# Substitutions in a minibinder against a ricin-type lectin domain protein

The target was the ricin-type beta-trefoil lectin domain-containing protein from Streptomyces sp. 1331.2.

Target sequence: MCVDDVNAGTADGNPILLVGCNESDAQQLSLGSDGTVRVKGGCIAPVDARTAAGTPLEYRTCYGTSEQRWIPLANNALYHPASGRCFSLPPGGQAAGGTRLQLSDCKDEAYQQWSMPMLRTAALPAPPRS

Starting binder sequence: QHHYNVNFVFRLELFSPKAFKKKSKKEKKRYYRELARMFFLLYLAFKSRGLPAELLRISYKQMVKLLKKV

Backbone model:
Amino acid sequence: MCVDDVNAGTADGNPILLVGCNESDAQQLSLGSDGTVRVKGGCIAPVDARTAAGTPLEYRTCYGTSEQRWIPLANNALYHPASGRCFSLPPGGQAAGGTRLQLSDCKDEAYQQWSMPMLRTAALPAPPRS
Amino acid sequence: QHHYNVNFVFRLELFSPKAFKKKSKKEKKRYYRELARMFFLLYLAFKSRGLPAELLRISYKQMVKLLKKV
């Protein structure tokens, strides 16, 4: 089961769901130097920059704002500093296809633990030189 | 100022304890090293861009945690 930008959409507000893993661009995510998690050129962020538990996640044009920043943790969580919550399935729910991802209080529980199998890593910039 | 630009491309998969348990000790240590490297590179990138000190501390701390598993 993989995180997916529904229909590879690029309209602001497009839902972020859990679906069966495929090799489409809708499931190709990146973590960049600014702490954003991106898909199809946009950022994953909570709807309306809300911080409450249960706030759904969406595709949004990247604005460089704090609610668009995430940081992975060694316990497989994906932490959201602006809310103090985590990238999550709904608590107590099963990992069913089509389930919308949300903010939830960070727990050390399987429904908010993520693996990040790398498809590729961008090379470090060449050493500084004129 | 150094330019540390990183872009880690991945799938975000729901973690499977069962699948992870099947990995050999060597594969698990390689996984931990790769994640530690990611956290180090994130730390450098965040620092070079002047991101909040909280993000620097978090990324560095995760790197240290993972290196203890190697």
């Amino acid at each position: 089961m993989c995180v997916d930008d529904v229909n590879a959409g690029t309209a602001d507000g497009n839902p972020i769901l859990l679906v069966g893993c495929n090799e489409s661009d809708a499931q190709q995510l990146s973590l960049g130097s600014d702490g954003t998690v991106r898909v199809k050129g946009g950022c994953i962020a909570p709807v309306d920059a809300r911080t409450a538990a249960g706030t759904p996640l969406e595709y949004r044009t990247c604005y460089g704002t704090s609610e668009q920043r995430w940081i992975p943790l060694a316990n497989n969580a994906l932490y959201h500093p602006a809310s103090g919550r985590c990238f999550s399935l709904p608590p107590g729910g099963q990992a069913a296809g089509g389930t919308r991802l949300q903010l939830s209080d960070c727990k050390d529980e399987a429904y908010q633990q993520w693996s990040m199998p790398m498809l590729r890593t961008a090379a470090l910039p060449a050493p500084p030189r004129s | 100022q150094h330019h540390y630009n990183v872009n880690f491309v991945f799938r975000l998969e729901l973690f499977s304890p069962k699948a992870f348990k099947k990995k050999s000790k060597k594969e698990k240590k390689r996984y931990y090293r790769e994640l530690a490297r990611m956290f180090f590179l994130l730390y450098l990138a965040f620092k070079s861009r002047g991101l909040p000190a909280e993000l620097l501390r978090i990324s560095y701390k995760q790197m240290v945690k993972l290196l203890k598993k190697v």

All structures and binding effects described here came from computation, not from measurement.

## 1. Pro17→Lys

Pro17→Lys was predicted to improve binding over the starting design. Neither side chain made a lasting contact with the target from this position in the binder's first helix, so the interface did not explain the gain. This candidate became the parent for further substitutions.

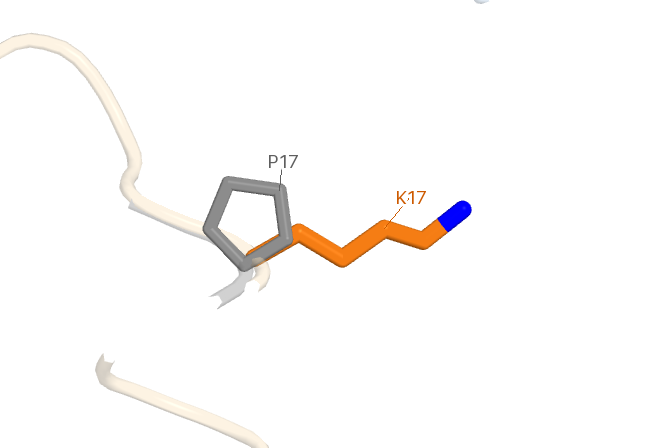
Pro17→Lys, with no target residue near enough to draw; close-ups show the old side chain in gray, the new one in orange and target residues in blue. These views use one predicted model apiece and draw its polar contacts as dashes; the text follows the consensus of the predictions, so the two can differ.

## 2. Tyr4→Trp

Tyr4→Trp gave a poorer predicted binder and was not kept. In the loop before the binder's strand, both residues hydrogen-bonded through their backbone to target Ser33. That unchanged contact offered no reason why the larger ring fared worse.

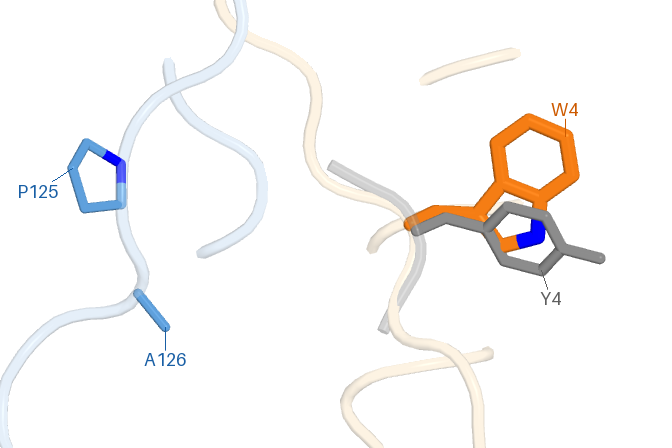
Tyr4→Trp, with target Pro125 and Ala126.

## 3. Leu66→Glu

Leu66→Glu was expected to enhance affinity and was carried forward. Leucine, in the binder's third helix, had rested against target Ala74, whereas glutamate had no persistent partner. That helix also lost contacts with target Ile71, Leu73 and Tyr79. In the second helix, however, binder Met38, Phe39 and Phe46 newly reached target Met116, Ala74 and Asp34, respectively. The benefit may have come from this resettling of the helices.

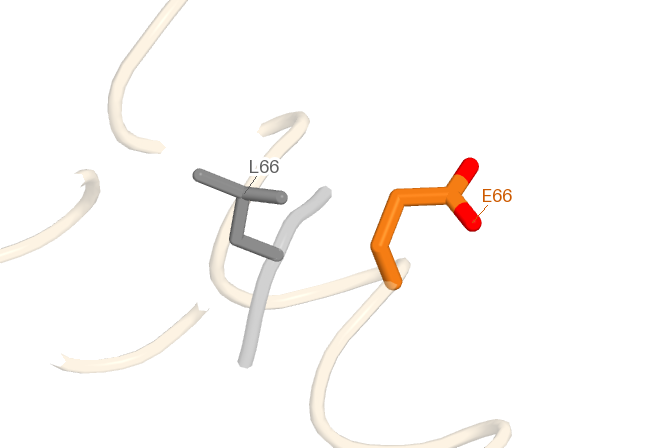
Leu66→Glu, with the old binder overlaid on the new pose and no target residue close enough to show.

## 4. Tyr4→Ser

With Tyr4→Ser came a predicted loss, and the parent was retained. Tyrosine had only grazed target Ser33, and serine brushed Gly32, Ser33, Asp34 and Arg38. Nearby, binder Val6 lost its backbone hydrogen bonds to target Ser33. Despite new contacts elsewhere, the small side chain may have left the start of the strand less secure.

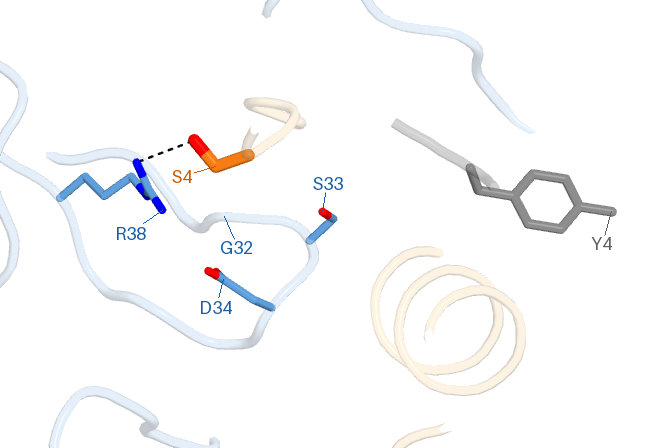
Tyr4→Ser, with the old binder overlaid on the new pose beside target Gly32, Ser33, Asp34 and Arg38.

## 5. Phe39→Tyr

Phe39→Tyr, in the second helix, was predicted to impair binding and was dropped. Phenylalanine had lain against target Pro72, Leu73 and Ala74. Tyrosine added hydrogen bonds to the backbone of Pro72 and Leu73 but left Ala74, while binder Leu42 lost contact with target Pro72. Accommodating the hydroxyl may have cost more in packing and desolvation than its bonds repaid.

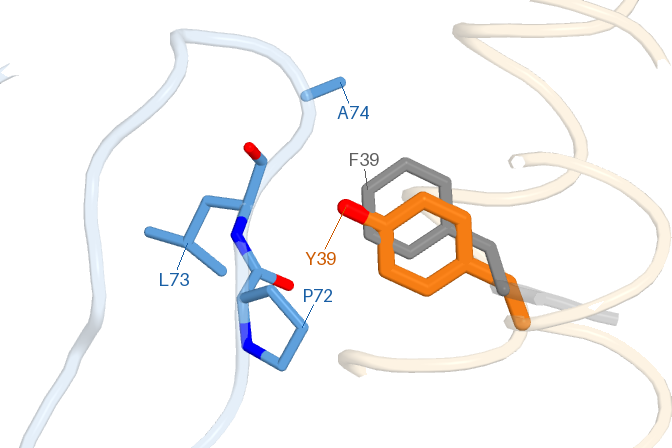
Phe39→Tyr beside target Pro72, Leu73 and Ala74.

## 6. Arg11→Gln and Phe15→Leu

Together, Arg11→Gln and Phe15→Leu were expected to reduce affinity, so neither was kept. On the strand, Gln11 gave up arginine's contact with target Leu119 and hydrogen-bonded to target Gln27 and the Asn22 backbone. In the following loop, Leu15 still met target Gln113 and Trp114, but lacked the ring's contacts with Asn76 and Ser115. Reduced packing at either position could have outweighed the polar gains.

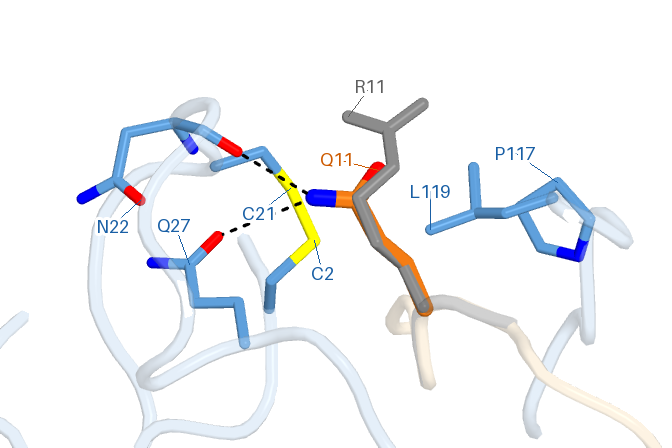
Arg11→Gln, with target Cys2, Asn22, Gln27, Pro117 and Leu119.

## 7. Phe8→Leu and Leu12→Arg

Phe8→Leu with Leu12→Arg left predicted binding about the same, and the parent stood. Leu8 exchanged target Met118 and Thr121 for Leu31, Pro117 and Leu119. Arg12 stayed against target Leu29 but lost leucine's nonpolar contacts with Val3, Phe87 and Trp114.

Both positions kept their backbone hydrogen bonds, while binder Val9 switched its pairing from target Leu119 to Met118. This rearrangement may have offset the cost of bringing a charge to a hydrophobic patch.

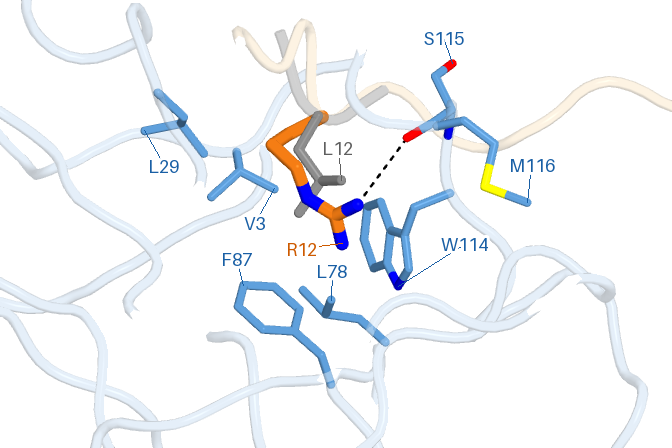
Leu12→Arg among target Val3, Leu29, Leu78, Phe87 and Trp114.

## 8. Pro52→Gly

Pro52→Gly made no appreciable difference to expected affinity and was not adopted. In the loop between the second and third helices, either residue only skimmed target Ile71. Proline's rigidity therefore seemed to matter little here.

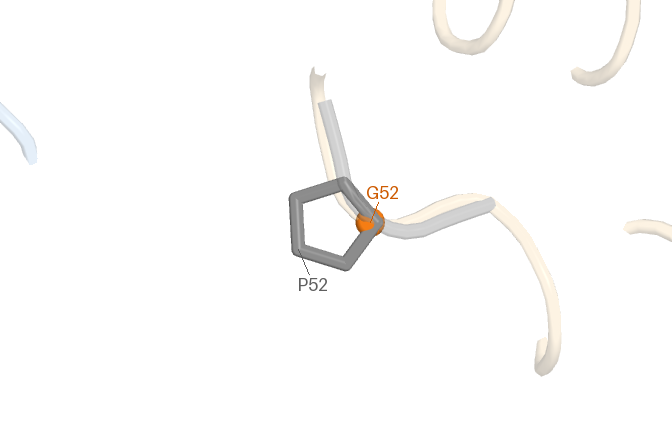
Pro52→Gly, with no target residue near enough to be drawn.

## 9. His3→Tyr and Arg37→Tyr

The candidate carrying His3→Tyr and Arg37→Tyr was predicted to bind much like the parent, which stayed in place. Position 3, near the binder's N terminus, had no stable target contact in either form. In the second helix, Arg37 had lightly touched target Thr121, and tyrosine found no lasting partner. Both positions appeared peripheral.

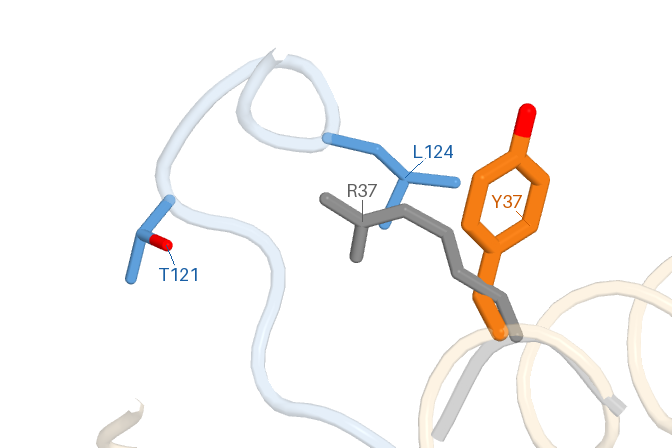
Arg37→Tyr, with target Thr121 and Leu124.

## 10. Leu35→Arg and Phe39→Met

Leu35→Arg and Phe39→Met, both in the second helix, produced a predicted gain and were carried forward. Leu35 had made no sustained target contact, but the long arginine side chain donated a hydrogen bond to the backbone of target Leu73. Met39 preserved packing against target Pro72 and Leu73, though not Ala74. Binder Phe8 and Leu42 also gained contacts with target Leu31 and Ser33, respectively.

A hydrogen-bond donor one turn from a flexible nonpolar residue may have suited this surface better than Tyr39, which had combined both roles. Neither substitution was tried alone, so neither could take the credit.

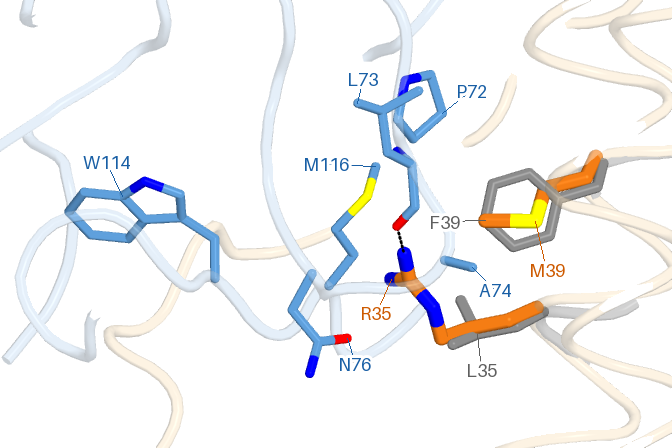
Leu35→Arg and Phe39→Met, with target Pro72, Leu73, Ala74 and Asn76.

## 11. Leu12→Phe and Leu51→Ile

Combining Leu12→Phe with Leu51→Ile made a poorer predicted binder, which was set aside. Phe12 reached target Val37 and Met116 but lost Phe87 and Trp114. Along the strand, binder Phe8, Val9 and Phe10 each lost some packing. Loop position 51 touched target Arg69 before and after, so a poor fit of the bulky ring at 12 seemed the likelier cause, though it was not isolated.

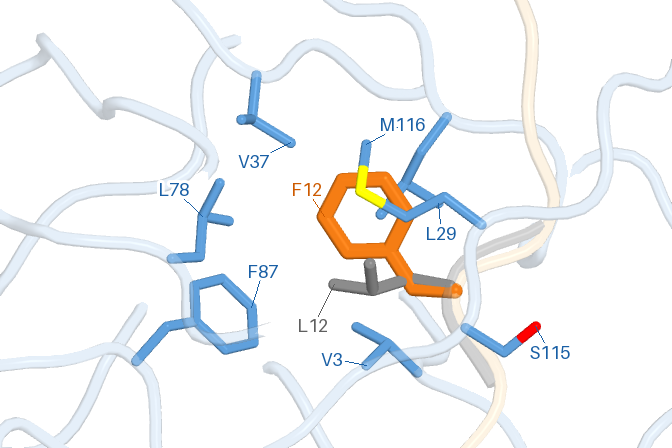
Leu12→Phe among target Val3, Leu29, Val37, Leu78, Phe87 and Met116.

## 12. Glu13→Phe

Glu13→Phe was roughly neutral for predicted binding and was not retained. The ring kept contact with target Cys2 and Pro117, traded Cys21 for Ser115, and left backbone pairing with Ser115 intact. Neighbouring binder Leu14 lost its backbone bond to target Met1. This strand position apparently did not depend on a negative charge.

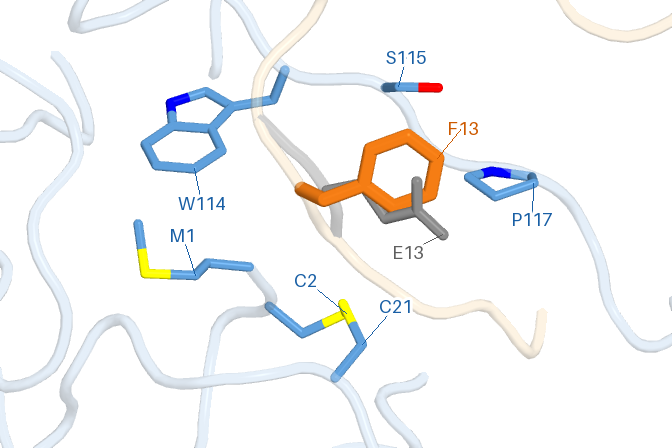
Glu13→Phe beside target Cys2, Cys21, Ser115 and Pro117.

## 13. Phe10→Ile and Leu56→Pro

Phe10→Ile with Leu56→Pro was expected to reduce affinity sharply, and the parent was kept. Ile10 retained the ring's contacts with target Leu29, Leu31, Met116 and Met118, losing Ser30. In the third helix, Pro56 lost leucine's hold on target Ile71 and Pro72. Proline lacks the backbone NH needed for helical hydrogen bonding and may have distorted that helix, although the smaller, branched residue at 10 could also have contributed.

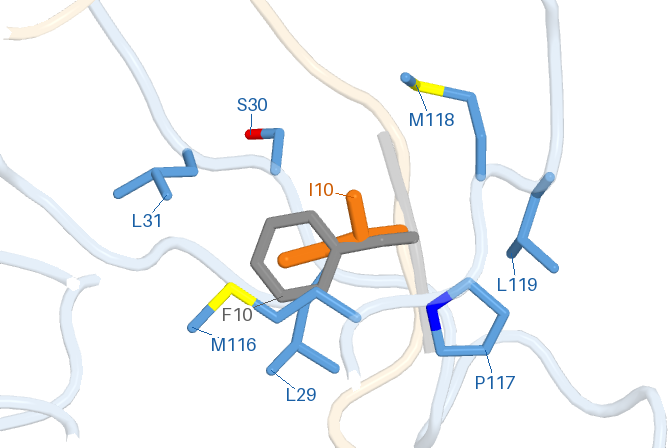
Phe10→Ile, with target Leu29, Ser30, Leu31, Met116 and Met118.

## 14. Phe10→Tyr and Phe15→Leu

A predicted loss followed Phe10→Tyr and Phe15→Leu, and both were discarded. Tyr10 kept its backbone pairing and gained target Pro117, but no longer packed against Leu29 or Ser30. Leu15 lost target Trp114. A hydroxyl may have been unwelcome in the largely nonpolar site around position 10. However, Leu15 had also accompanied the loss in candidate 6 and could have been responsible in both.

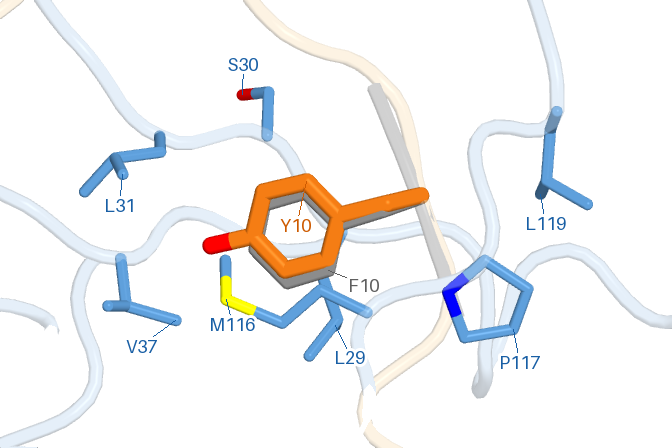
Phe10→Tyr, with target Leu29, Ser30, Leu31, Met116 and Pro117.

## 15. Phe8→Met and Phe46→Tyr

Phe8→Met and Phe46→Tyr were jointly predicted to impair binding and went no further. Met8 stayed against target Met118 but lost packing with Leu31. In the second helix, Tyr46 hydrogen-bonded to the backbone of target Trp70 while giving up Ser33, Asp34 and Arg69. As at position 39, a new hydroxyl bond may not have repaid lost packing, though the two substitutions' effects could not be separated.

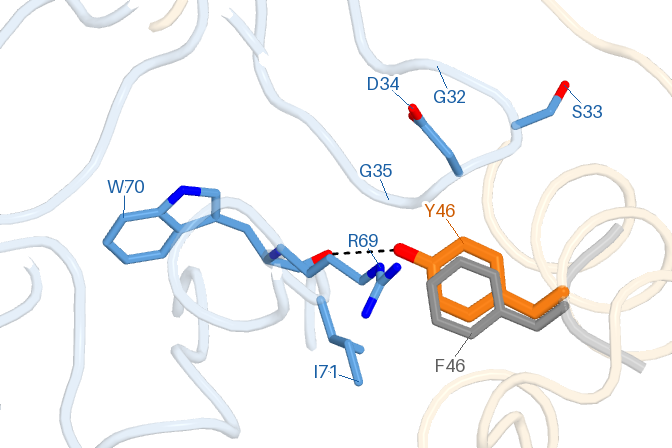
Phe46→Tyr among target Ser33, Asp34, Gly35, Arg69, Trp70 and Ile71.

## 16. Glu13→Ile and Arg37→Ala

After Glu13→Ile and Arg37→Ala, expected affinity was essentially unchanged, and the parent remained. Ile13 reproduced glutamate's contacts with target Cys2, Cys21 and Pro117 and its backbone bonds to Ser115, although binder Leu14 again lost its bond to target Met1. Ala37 shed only glancing contacts with target Thr121 and Ala123. Both positions again appeared tolerant.

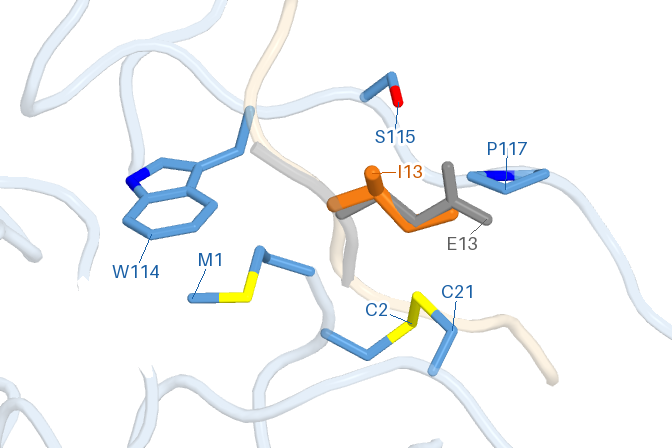
Glu13→Ile beside target Cys2, Cys21, Ser115 and Pro117.

## The resulting design

Candidate 10 was the best overall, carrying Pro17→Lys, Leu35→Arg, Phe39→Met and Leu66→Glu. It was a far better predicted binder than the starting design, and its interface was modelled with confidence.

Final binder sequence: QHHYNVNFVFRLELFSKKAFKKKSKKEKKRYYRERARMMFLLYLAFKSRGLPAELLRISYKQMVKELKKV

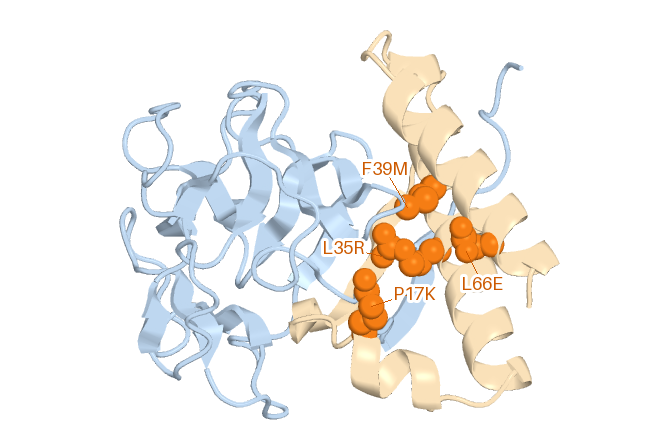
The whole final complex, with the target in pale blue, the binder in pale orange and side chains that differ from the start as orange spheres.

## What the predictions favored

The predictions favored a binder strand, Val6 to Leu14, whose backbone paired with the target's N terminus and its segments around Leu29–Ser33 and Ser115–Ala122. Nonpolar side chains filled out this interface: binder Phe8 and Phe10 against target Leu31 and Met118, binder Leu12 among target Val3, Leu29, Leu78, Phe87 and Trp114, and binder Phe15 beside target Asn76 and Trp114.

On the helices, they favored nonpolar Met38, Met39, Leu42 and Leu56 around target Pro72, with binder Phe46 spanning target Ser33–Gly35, Arg69 and Ile71. Binder Arg35, introduced together with Met39, supplied a hydrogen bond to the target backbone. Binder Lys17 and Glu66 were preferred without lasting target contacts, while positions 13, 37 and 52 tolerated the alternatives tried.

The predictions disfavored tryptophan or serine at binder position 4 and tyrosine at 39. With less certainty, since these came in pairs, they also argued against tyrosine at 10 or 46, phenylalanine at 12, leucine at 15 and especially the combination of isoleucine at 10 with a helical proline at 56. Added hydrogen bonds tended to be favored only where the surrounding packing largely survived.